Q: The target is 8-oxo-dGTP diphosphatase from Bacteroidota.

Target sequence: MIKVTCAVIIKNGLILAVQRNATQSNPLKWEFPGGKIENGESETDCLLREIQEELEIKVKLDQRLTPVQCNYERNPIELIPYLVTHLSGAIQLQEHIDFKWLLPEELESMDWADADLPVVQEVLNLTSENLIERRV

Starting minibinder: NDDDEAARAAFREFKRAFRAVAREARRRIARGEDSYEISKEFREQALALSLELRKVLPDNPEGDRIQRLMEREWRRAMREMRRVRLRVERRRAQ

In silico complex, binder last:
Amino acid sequence: MIKVTCAVIIKNGLILAVQRNATQSNPLKWEFPGGKIENGESETDCLLREIQEELEIKVKLDQRLTPVQCNYERNPIELIPYLVTHLSGAIQLQEHIDFKWLLPEELESMDWADADLPVVQEVLNLTSENLIERRV
Amino acid sequence: NDDDEAARAAFREFKRAFRAVAREARRRIARGEDSYEISKEFREQALALSLELRKVLPDNPEGDRIQRLMEREWRRAMREMRRVRLRVERRRAQ
């Protein structure tokens, strides 16, 4: 099973989504940035490497989220998401054709790749839990 | 077959145009022009070229092969543009 990391990057309450380019499979779908874990590489090293390679920004890892088992390009994968905070740098796209900083309520409006949908739902649930906690 | 040959011909035209756009982007970056704006312009041009090629890609192994070649061209262009940008940045930092 191929293991892939992805980053839910938070900046000032906004969540980063990136758009796949037209040369890739699942062209123009939106996703959380990340990539395949390489030999001898930990999950967190992979995440930081991929974020630097794809976006040229620095982040702080905050929380490992729930892994998703799914099929990607007809291969079984395990998608391992992390919640991370943007620390520095302006985004320089290397792989993707566009990016957007989204409010939590905007997440569901994006045309997400299928594999990313459970991650989107987990993020929405986390924001909802915070609101529920404050009511009581 | 005829669909495969049409796709291969279209890919050759794509490759020539794509590489020309990438070369111009690199030249502008090397001259010290705004690399962020140049990269954005390149991505828009590359998207247009890629979408035109995708219109003629057959849904078969040859189409899949050409898609992988398209992806390789993108990665090469982006790596080369980044290398030039970093070289210019190092010169300015002295």
């Amino acid at each position: 099973m191929i293991k892939v990391t992805c980053a839910v990057i938070i900046k000032n309450g906004l969540i980063l989504a990136v758009q796949r380019n037209a040369t890739q499979s699942n062209p123009l779908k939106w996703e959380f940035p990340g990539g395949k874990i390489e030999n001898g590489e930990s999950e967190t090293d992979c995440l930081l490497r991929e974020i630097q390679e794809e976006l040229e920004i620095k982040v702080k890892l905050d929380q490992r989220l729930t892994p998703v088992q799914c099929n990607y390009e007809r291969n079984p994968i395990e998608l391992i998401p992390y919640l991370v905070t943007h620390l520095s740098g302006a985004i320089q796209l290397q792989e993707h054709i566009d990016f957007k900083w989204l409010l939590p309520e905007e997440l569901e409006s994006m045309d997400w790749a299928d594999a990313d949908l459970p991650v989107v739902q987990e993020v929405l649930n986390l924001t909802s839990e915070n609101l529920i906690e404050r009511r009581v | 077959n005829d669909d495969d040959e049409a796709a291969r011909a279209a890919f050759r035209e794509f490759k020539r145009a794509f590489r020309a756009v990438a070369r111009e982007a690199r030249r502008r970056i090397a001259r010290g022009e705004d690399s962020y704006e140049i990269s954005k312009e390149f991505r828009e041009q590359a998207l247009a070229l890629s979408l035109e090629l995708r219109k003629v890609l057959p849904d078969n192994p040859e189409g899949d092969r050409i898609q992988r070649l398209m992806e390789r061209e993108w990665r090469r262009a982006m790596r080369e543009m980044r290398r030039v940008r970093l070289r210019v940045e190092r010169r300015r930092a002295q």

A: All structures and outcomes here are computed, not measured, and come from assessing the interface in predicted complexes.

Q: The first step changes the binder's third helix with Gln67→Asn and Arg85→Tyr. Gln67 grazes the target's Thr23, Gln24 and Ser25, and Arg85 forms a salt bridge with its Glu56. What happens?

A: The variant is a poorer predicted binder, so the starting sequence remains the working design. Asn67 packs against target Thr23 and hydrogen-bonds to its backbone, but Tyr85 finds no lasting partner. Losing the charge pair may outweigh the gain, though the two changes cannot be separated.

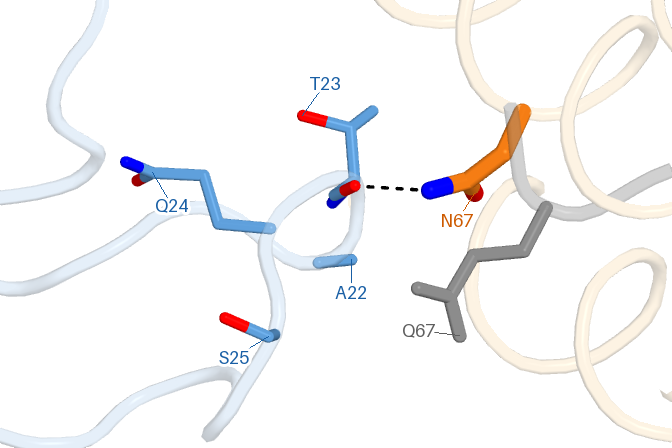
Gln67→Asn beside target Ala22, Thr23, Gln24 and Ser25, with the old side chain gray, the new one orange and target residues blue. In every panel, a dashed line is a polar contact in that particular model; the discussion ignores those that don't recur across predictions.

Q: In the second helix, binder Arg54 hydrogen-bonds to the backbone of target Ala22 and rests against Pro27. What does Arg54→Tyr do?

A: It is predicted to be severely damaging, and no reliable complex emerges. A rigid aromatic ring probably cannot reproduce the way arginine reaches along this target loop and donates a hydrogen bond from its tip.

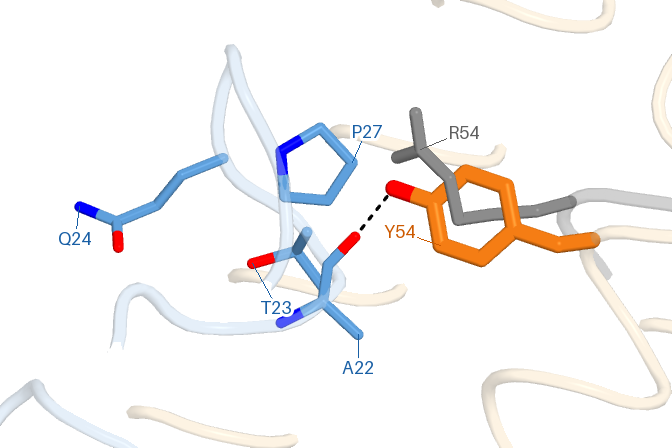
Arg54→Tyr with target Ala22, Thr23, Gln24 and Pro27.

Q: Binder Leu47, on the same helix, lies against Ile97 in a target strand. How does Leu47→Pro fare?

A: This is a far poorer predicted binder, with no dependable placement on the target. Proline lacks the backbone NH that a helix needs, so it probably distorts this part of the binding face.

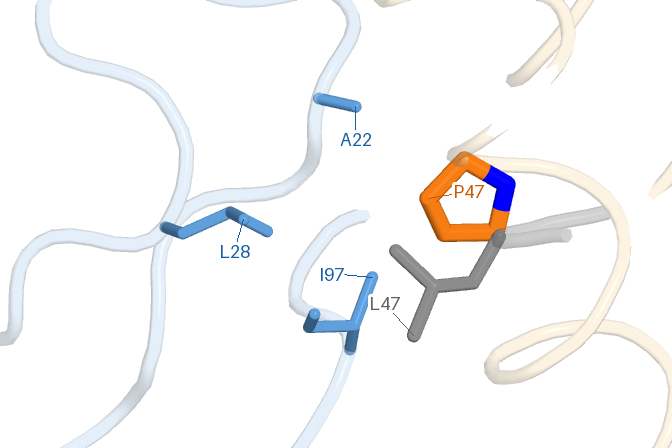
Leu47→Pro with target Ala22, Leu28 and Ile97.

Q: Next come Glu71→Ser and Arg82→Lys in the binder's third helix. Glu71 touches target Thr23 and Gln24 and sits near Glu95, while Arg82 pairs with target Glu56. What is the result?

A: The pair is predicted to be advantageous and becomes the working design. Ser71 hydrogen-bonds to both the side chain and backbone of target Thr23, and Lys82 keeps the salt bridge while also packing against Glu56. Removing a negative charge near target Glu95 plausibly helps, but either change could be responsible.

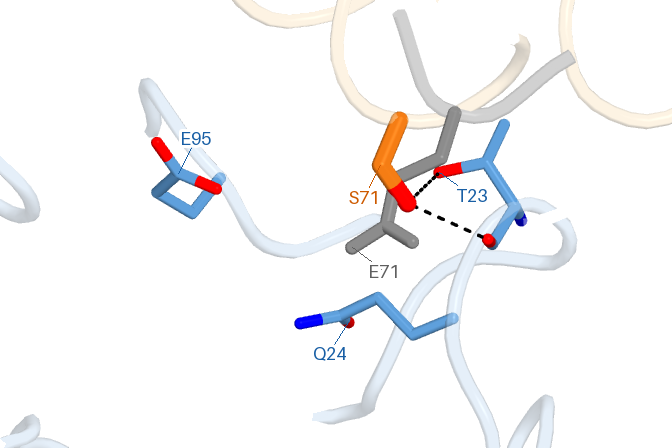
Glu71→Ser with target Thr23, Gln24 and Glu95.

Q: Binder Arg43, in the second helix, lies against target Leu93 and Ile97 and hydrogen-bonds to the Ile97 backbone. What about Arg43→Asn?

A: The predicted damage is large. Asn43 only brushes target Ala22 and Ile97. Binder Leu47 also loses Ile97, and Ser71 loses its bonds to target Thr23, although binder Arg54 gains one there. Asparagine seems too short to supply both the packing and the backbone bond, letting the interface shift.

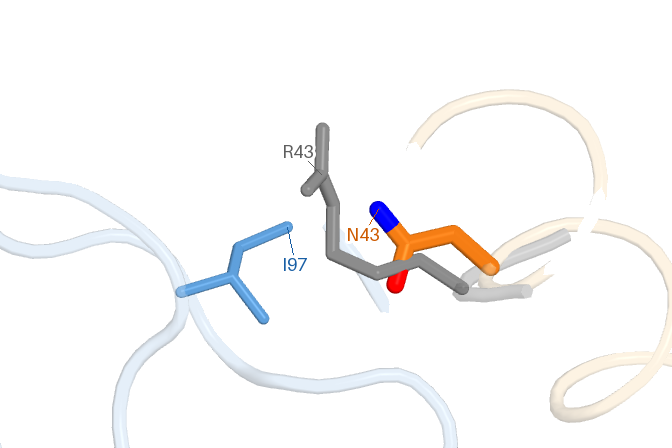
Arg43→Asn with target Ile97, the old binder laid onto the new pose.

Q: Suppose the binder takes Arg43→Gln and Arg54→Glu together, replacing the arginines that bond to the backbones of target Ile97 and Ala22?

A: That gives a much poorer predicted binder, without a credible pose. Glutamine has less reach than arginine, and glutamate cannot donate a hydrogen bond to a backbone carbonyl, so both attachments may be compromised.

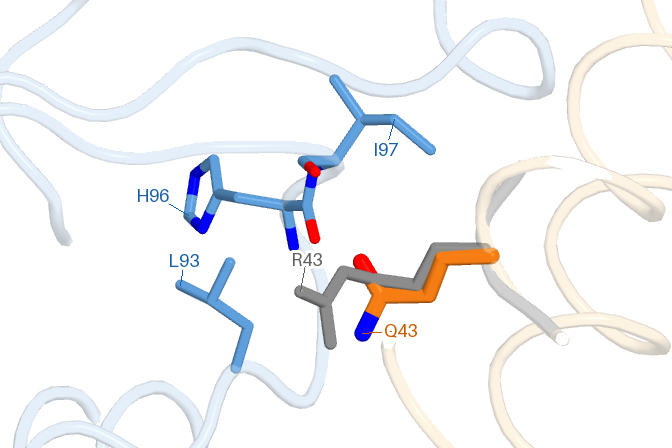
Arg43→Gln with target Leu93, His96 and Ile97, the variant laid onto the earlier design's pose.

Q: On the binder's third helix, Met70 touches target Thr23 and Lys82 pairs with target Glu56. How do Met70→Ile and Lys82→Ala turn out?

A: Together they are predicted to be very damaging, leaving the binder's position uncertain. Alanine cannot form the salt bridge, and branched isoleucine may fit the loop less well than flexible methionine. Their shares of the loss are unknown.

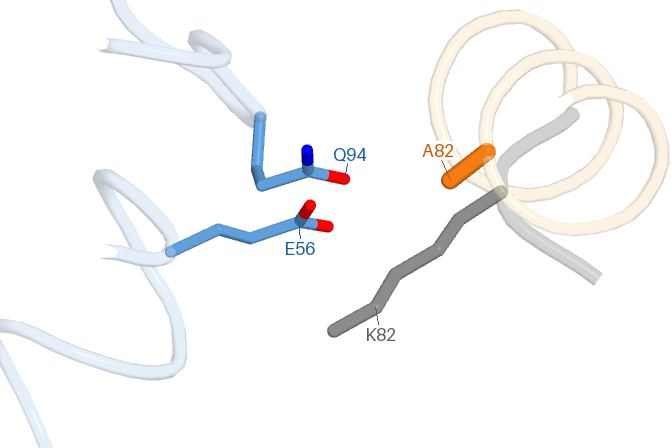
Lys82→Ala with target Glu56 and Gln94.

Q: The next step combines Leu47→Tyr and Ser71→Glu. Binder Leu47 contacts target Ile97, and Ser71 hydrogen-bonds to target Thr23. What follows?

A: The variant is a far poorer predicted binder, and no trustworthy complex forms. Glutamate gives up serine's bonds and restores a negative charge that earlier sat near target Glu95. The starting design held a pose with Glu71, however, so tyrosine's bulk may also matter.

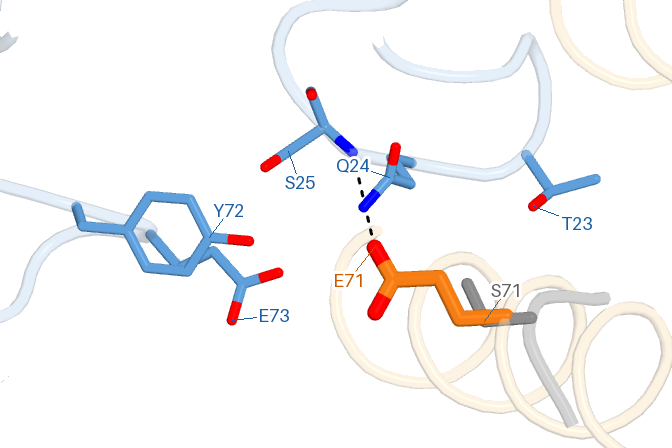
Ser71→Glu with target Thr23, Gln24, Ser25, Tyr72 and Glu73.

Q: And if Leu47→Tyr is paired with Met70→Val, changing the binder's contacts with target Ile97 and Thr23?

A: Heavy damage is predicted, again with no convincing pose. Both Tyr47 variants behave this way, which suggests that the ring crowds the interface. It is not tested alone, though, and valine also shortens the binder's reach toward target Thr23.

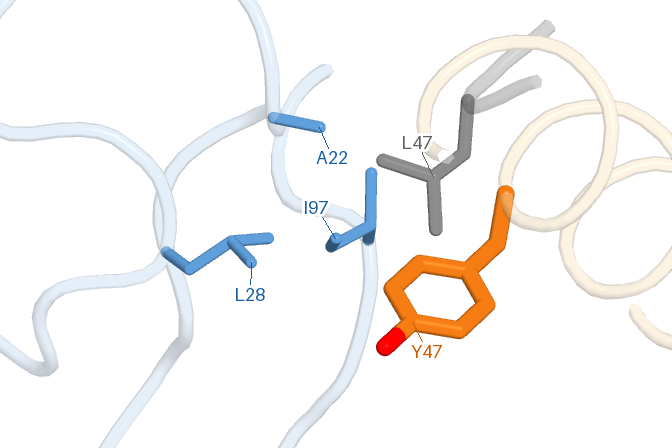
Leu47→Tyr with target Ala22, Leu28 and Ile97.

Q: What about Arg43→Leu with Arg54→Lys? Binder Arg43 holds target Leu93 and Ile97, while Arg54 holds target Ala22 and Pro27.

A: This is a much poorer predicted binder that finds no well-defined position. Leucine offers a nonpolar surface but no side-chain hydrogen bond, and lysine keeps the charge but lacks arginine's broad, flat set of donors. Preserving only part of arginine's chemistry at both sites appears insufficient.

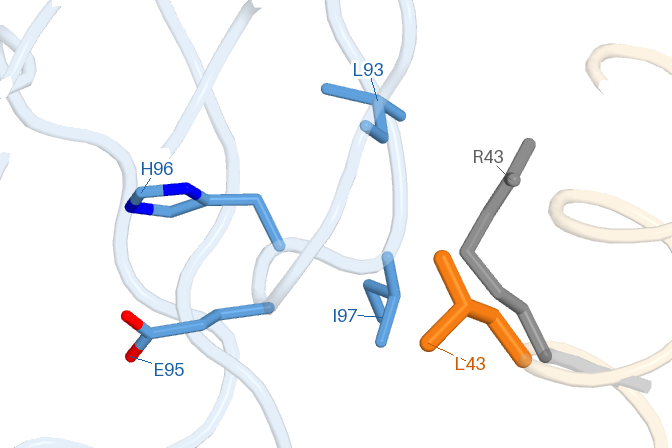
Arg43→Leu with target Leu93, Glu95, His96 and Ile97.

Q: Binder Ser71 hydrogen-bonds to the side chain and backbone of target Thr23. What does Ser71→Gln do?

A: It gives a better predicted binder and is carried forward. Gln71 only skims target Thr23 and Gln24, so its own contacts do not explain the gain. Elsewhere, binder Leu47 now meets target Leu28, and binder Arg75 gains a salt bridge to target Glu95. A neutral residue may suit this spot without needing serine's bonds.

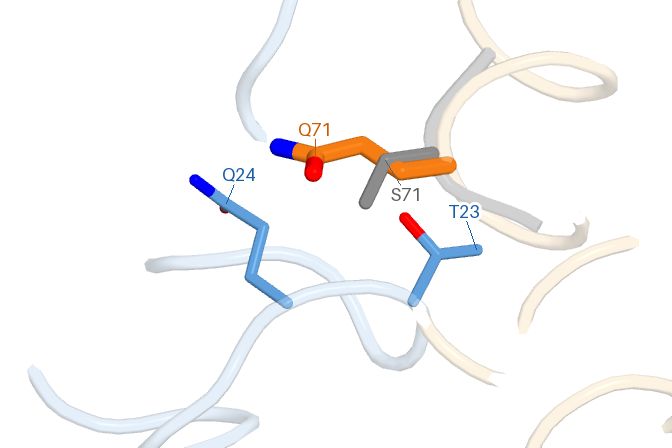
Ser71→Gln with target Thr23 and Gln24.

Q: Tyr36, in the binder's second helix, makes faint contact with target Ile91, Gln92 and Phe99. How is Tyr36→Thr received?

A: It is predicted to be tolerated, with about the same result, and the working design keeps tyrosine. Thr36 just brushes target Gln92. The ring probably contributes little at this edge of the interface.

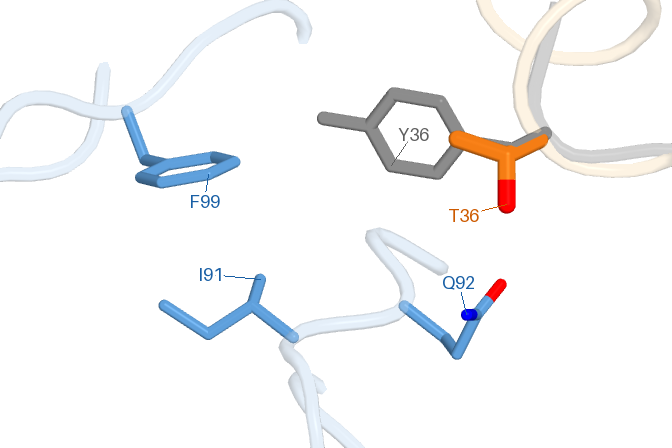
Tyr36→Thr with target Ile91, Gln92 and Phe99.

Q: Binder Leu51, in the second helix, rests on target Ala22, and Arg75, in the third, packs and pairs with target Glu95. What comes of Leu51→Ser and Arg75→Lys?

A: The combination is predicted to be strongly damaging. Ser51 has no persistent contact, and Lys75 hardly reaches target Glu95. New contacts from binder Leu47 to target Ala22 and from binder Gln67 to target Thr23 apparently cannot make up for losing both a nonpolar contact and a salt bridge.

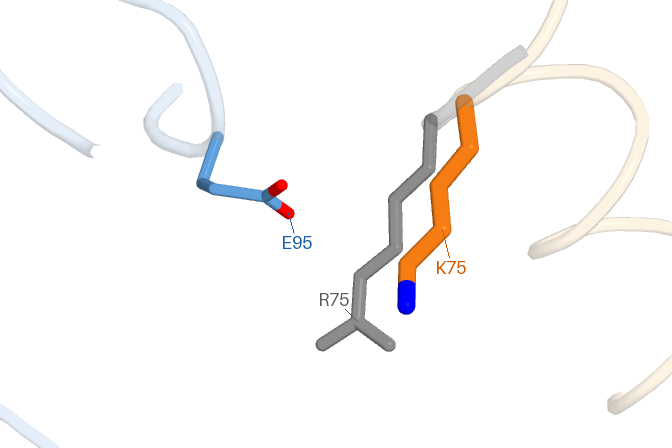
Arg75→Lys with target Glu95.

Q: What if binder Leu51, against target Ala22, changes alone, as Leu51→Trp?

A: The result is a poorer predicted binder. Trp51 lies against target Pro27 and Leu28 instead of Ala22, and distant binder Arg85 loses its packing on target Gln92. The large ring may not fit where leucine does, nudging the binder out of place.

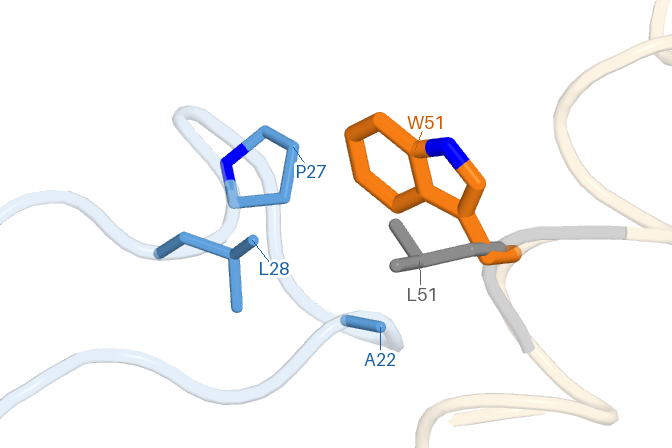
Leu51→Trp with target Ala22, Pro27 and Leu28.

Q: The next step is Arg43→Tyr with Lys82→Asn. Binder Arg43 contacts target Leu93 and Ile97, including the Ile97 backbone, and Lys82 pairs with target Glu56. How does it go?

A: It yields a far poorer predicted binder. Tyr43 still touches target Ile97 but makes no backbone bond, and Asn82 trades the salt bridge for a bond to the backbone of target Leu93. Binder Ser50, Leu51 and Arg54 all lose or alter their contacts with target Ala22, suggesting that the whole helix slips.

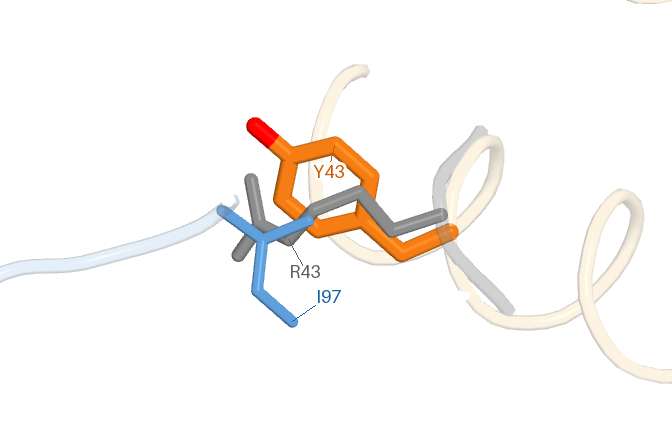
Arg43→Tyr with target Ile97, the old binder laid onto the new pose.

Q: Binder Arg54 now bonds to the backbones of target Ala22 and Gln24 and touches Pro27. Binder Arg85 pairs with target Glu56 and touches Gln92. What do Arg54→Gln and Arg85→Met do?

A: They are predicted to do major damage, and no reliable arrangement is found. Glutamine probably cannot span both backbone sites, and methionine has no charge to offer target Glu56, so the interface may loosen at both ends.

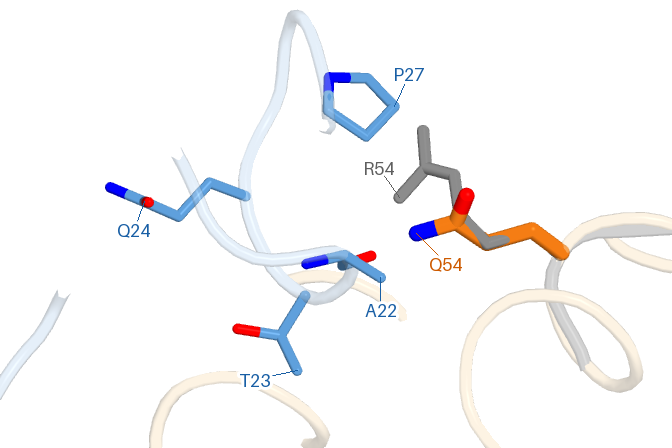
Arg54→Gln with target Ala22, Thr23, Gln24 and Pro27, the variant laid onto the earlier design's pose.

Q: Consider Gln67→Arg with Arg85→Glu. Binder Gln67 skims the target loop from Thr23 to Ser25, and Arg85 contacts target Glu56 and Gln92. What is predicted?

A: A much poorer predicted binder results, with its placement unresolved. Reversing the charge beside target Glu56 probably turns attraction into repulsion, though the larger binder Arg67 could also interfere.

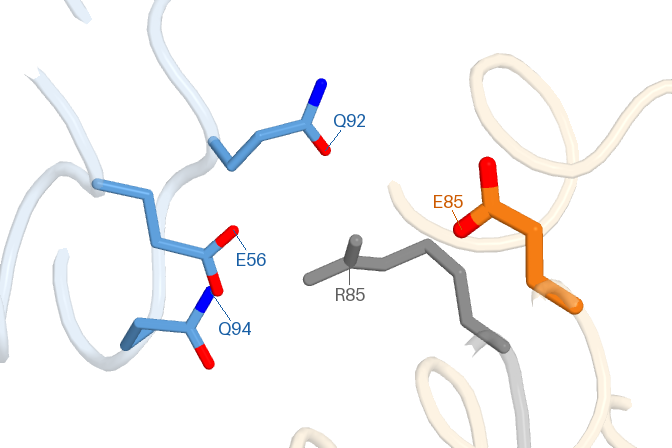
Arg85→Glu with target Glu56, Gln92 and Gln94.

Q: Binder Leu47 now rests on target Leu28, while Arg72, in the binder's third helix, has no lasting target contact. What about Leu47→Thr and Arg72→Gln?

A: This pair is predicted to be advantageous, and both changes enter the working design. Thr47 lightly touches target Ala22, Leu28 and Ile97, and Gln72 still has no steady partner. Binder Leu51 gains packing on target Leu28 and Gln71 on target Gln24, while binder Trp74 loses it on target Glu95. A smaller residue at 47 may let its neighbours settle closer, but neither change is isolated.

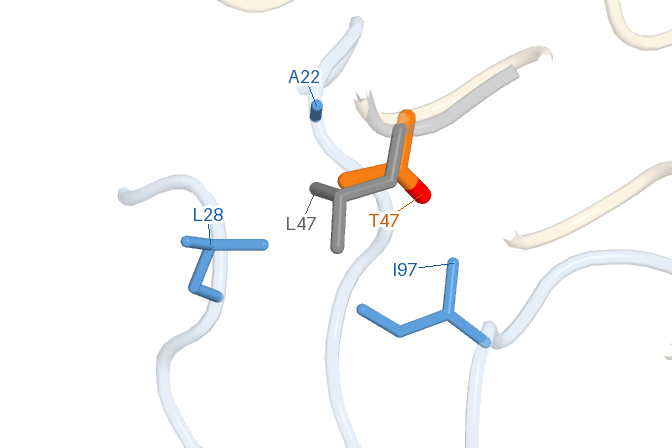
Leu47→Thr with target Ala22, Leu28 and Ile97.

Q: How do Arg54→Met and Arg75→Phe fare? Binder Arg54 holds target Ala22, Gln24 and Pro27, and Arg75 forms a salt bridge with target Glu95.

A: They make a poorer predicted binder and are not kept. Met54 only grazes target Ala22, and Phe75 has no stable contact. Binder Gln67 and Gln71 gain bonds to the backbone of target Thr23, but binder Ser50, Gln71 and Lys82 lose packing. Nonpolar side chains presumably cannot replace the arginines' polar interactions.

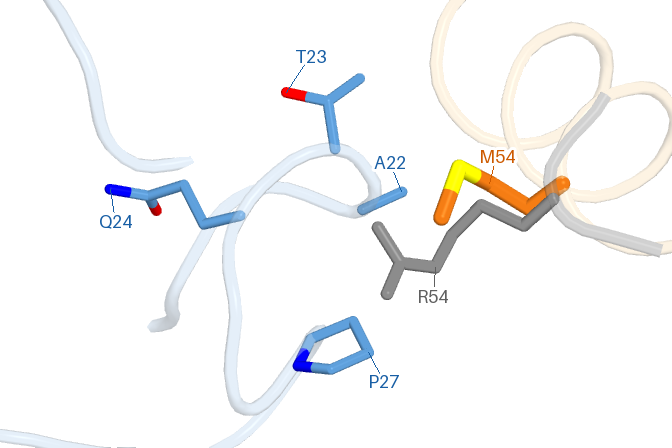
Arg54→Met with target Ala22, Thr23, Gln24 and Pro27.

Q: Which design is best overall?

A: The working design with Leu47→Thr, Glu71→Gln, Arg72→Gln and Arg82→Lys relative to the start. It is a far better predicted binder than the starting design, and its interface is modelled with confidence.

Final sequence: NDDDEAARAAFREFKRAFRAVAREARRRIARGEDSYEISKEFREQATALSLELRKVLPDNPEGDRIQRLMQQEWRRAMREMKRVRLRVERRRAQ

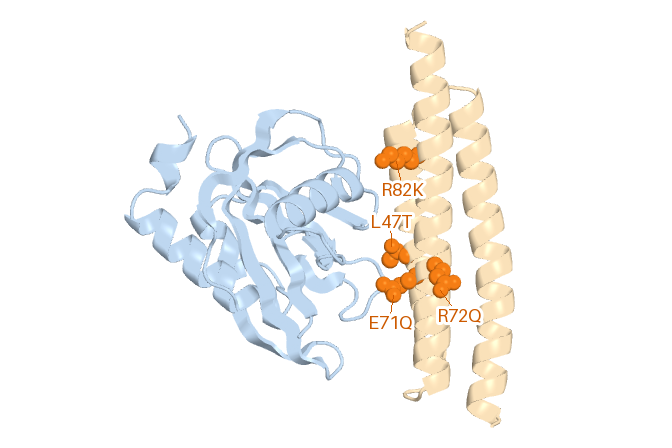
The whole final complex, with the target pale blue, the binder pale orange and side chains that differ from the start as orange spheres.

Q: What does this target want from a binder?

A: The predictions favor arginine at binder positions 43 and 54, where a long side chain can both pack and bond to the target's backbone, at Ile97 for the first and at Ala22 and Gln24 for the second. Every variant replacing either is a poorer predicted binder.

They also favor positive charges facing the target's acidic residues: Arg75 toward Glu95, and Lys82 and Arg85 toward Glu56, although these positions change only in combination with others. Binder position 71 does best with neutral glutamine.

Around the target's Asn21 to Leu28 stretch, the favored packing comes from binder Ser50, Leu51, Met70 and Trp74, with a modest threonine at 47. Binder Met78 covers target Gln94. Trp74, Met78 and Ser50 are never varied, so their importance is inferred from contacts alone, while position 36 tolerates a smaller residue.

The predictions argue against proline at binder position 47, bulky rings at 51 and probably 47, and negative charges facing target Glu56 or Glu95. They also discourage giving up a salt bridge or either arginine's backbone bonds for new contacts elsewhere.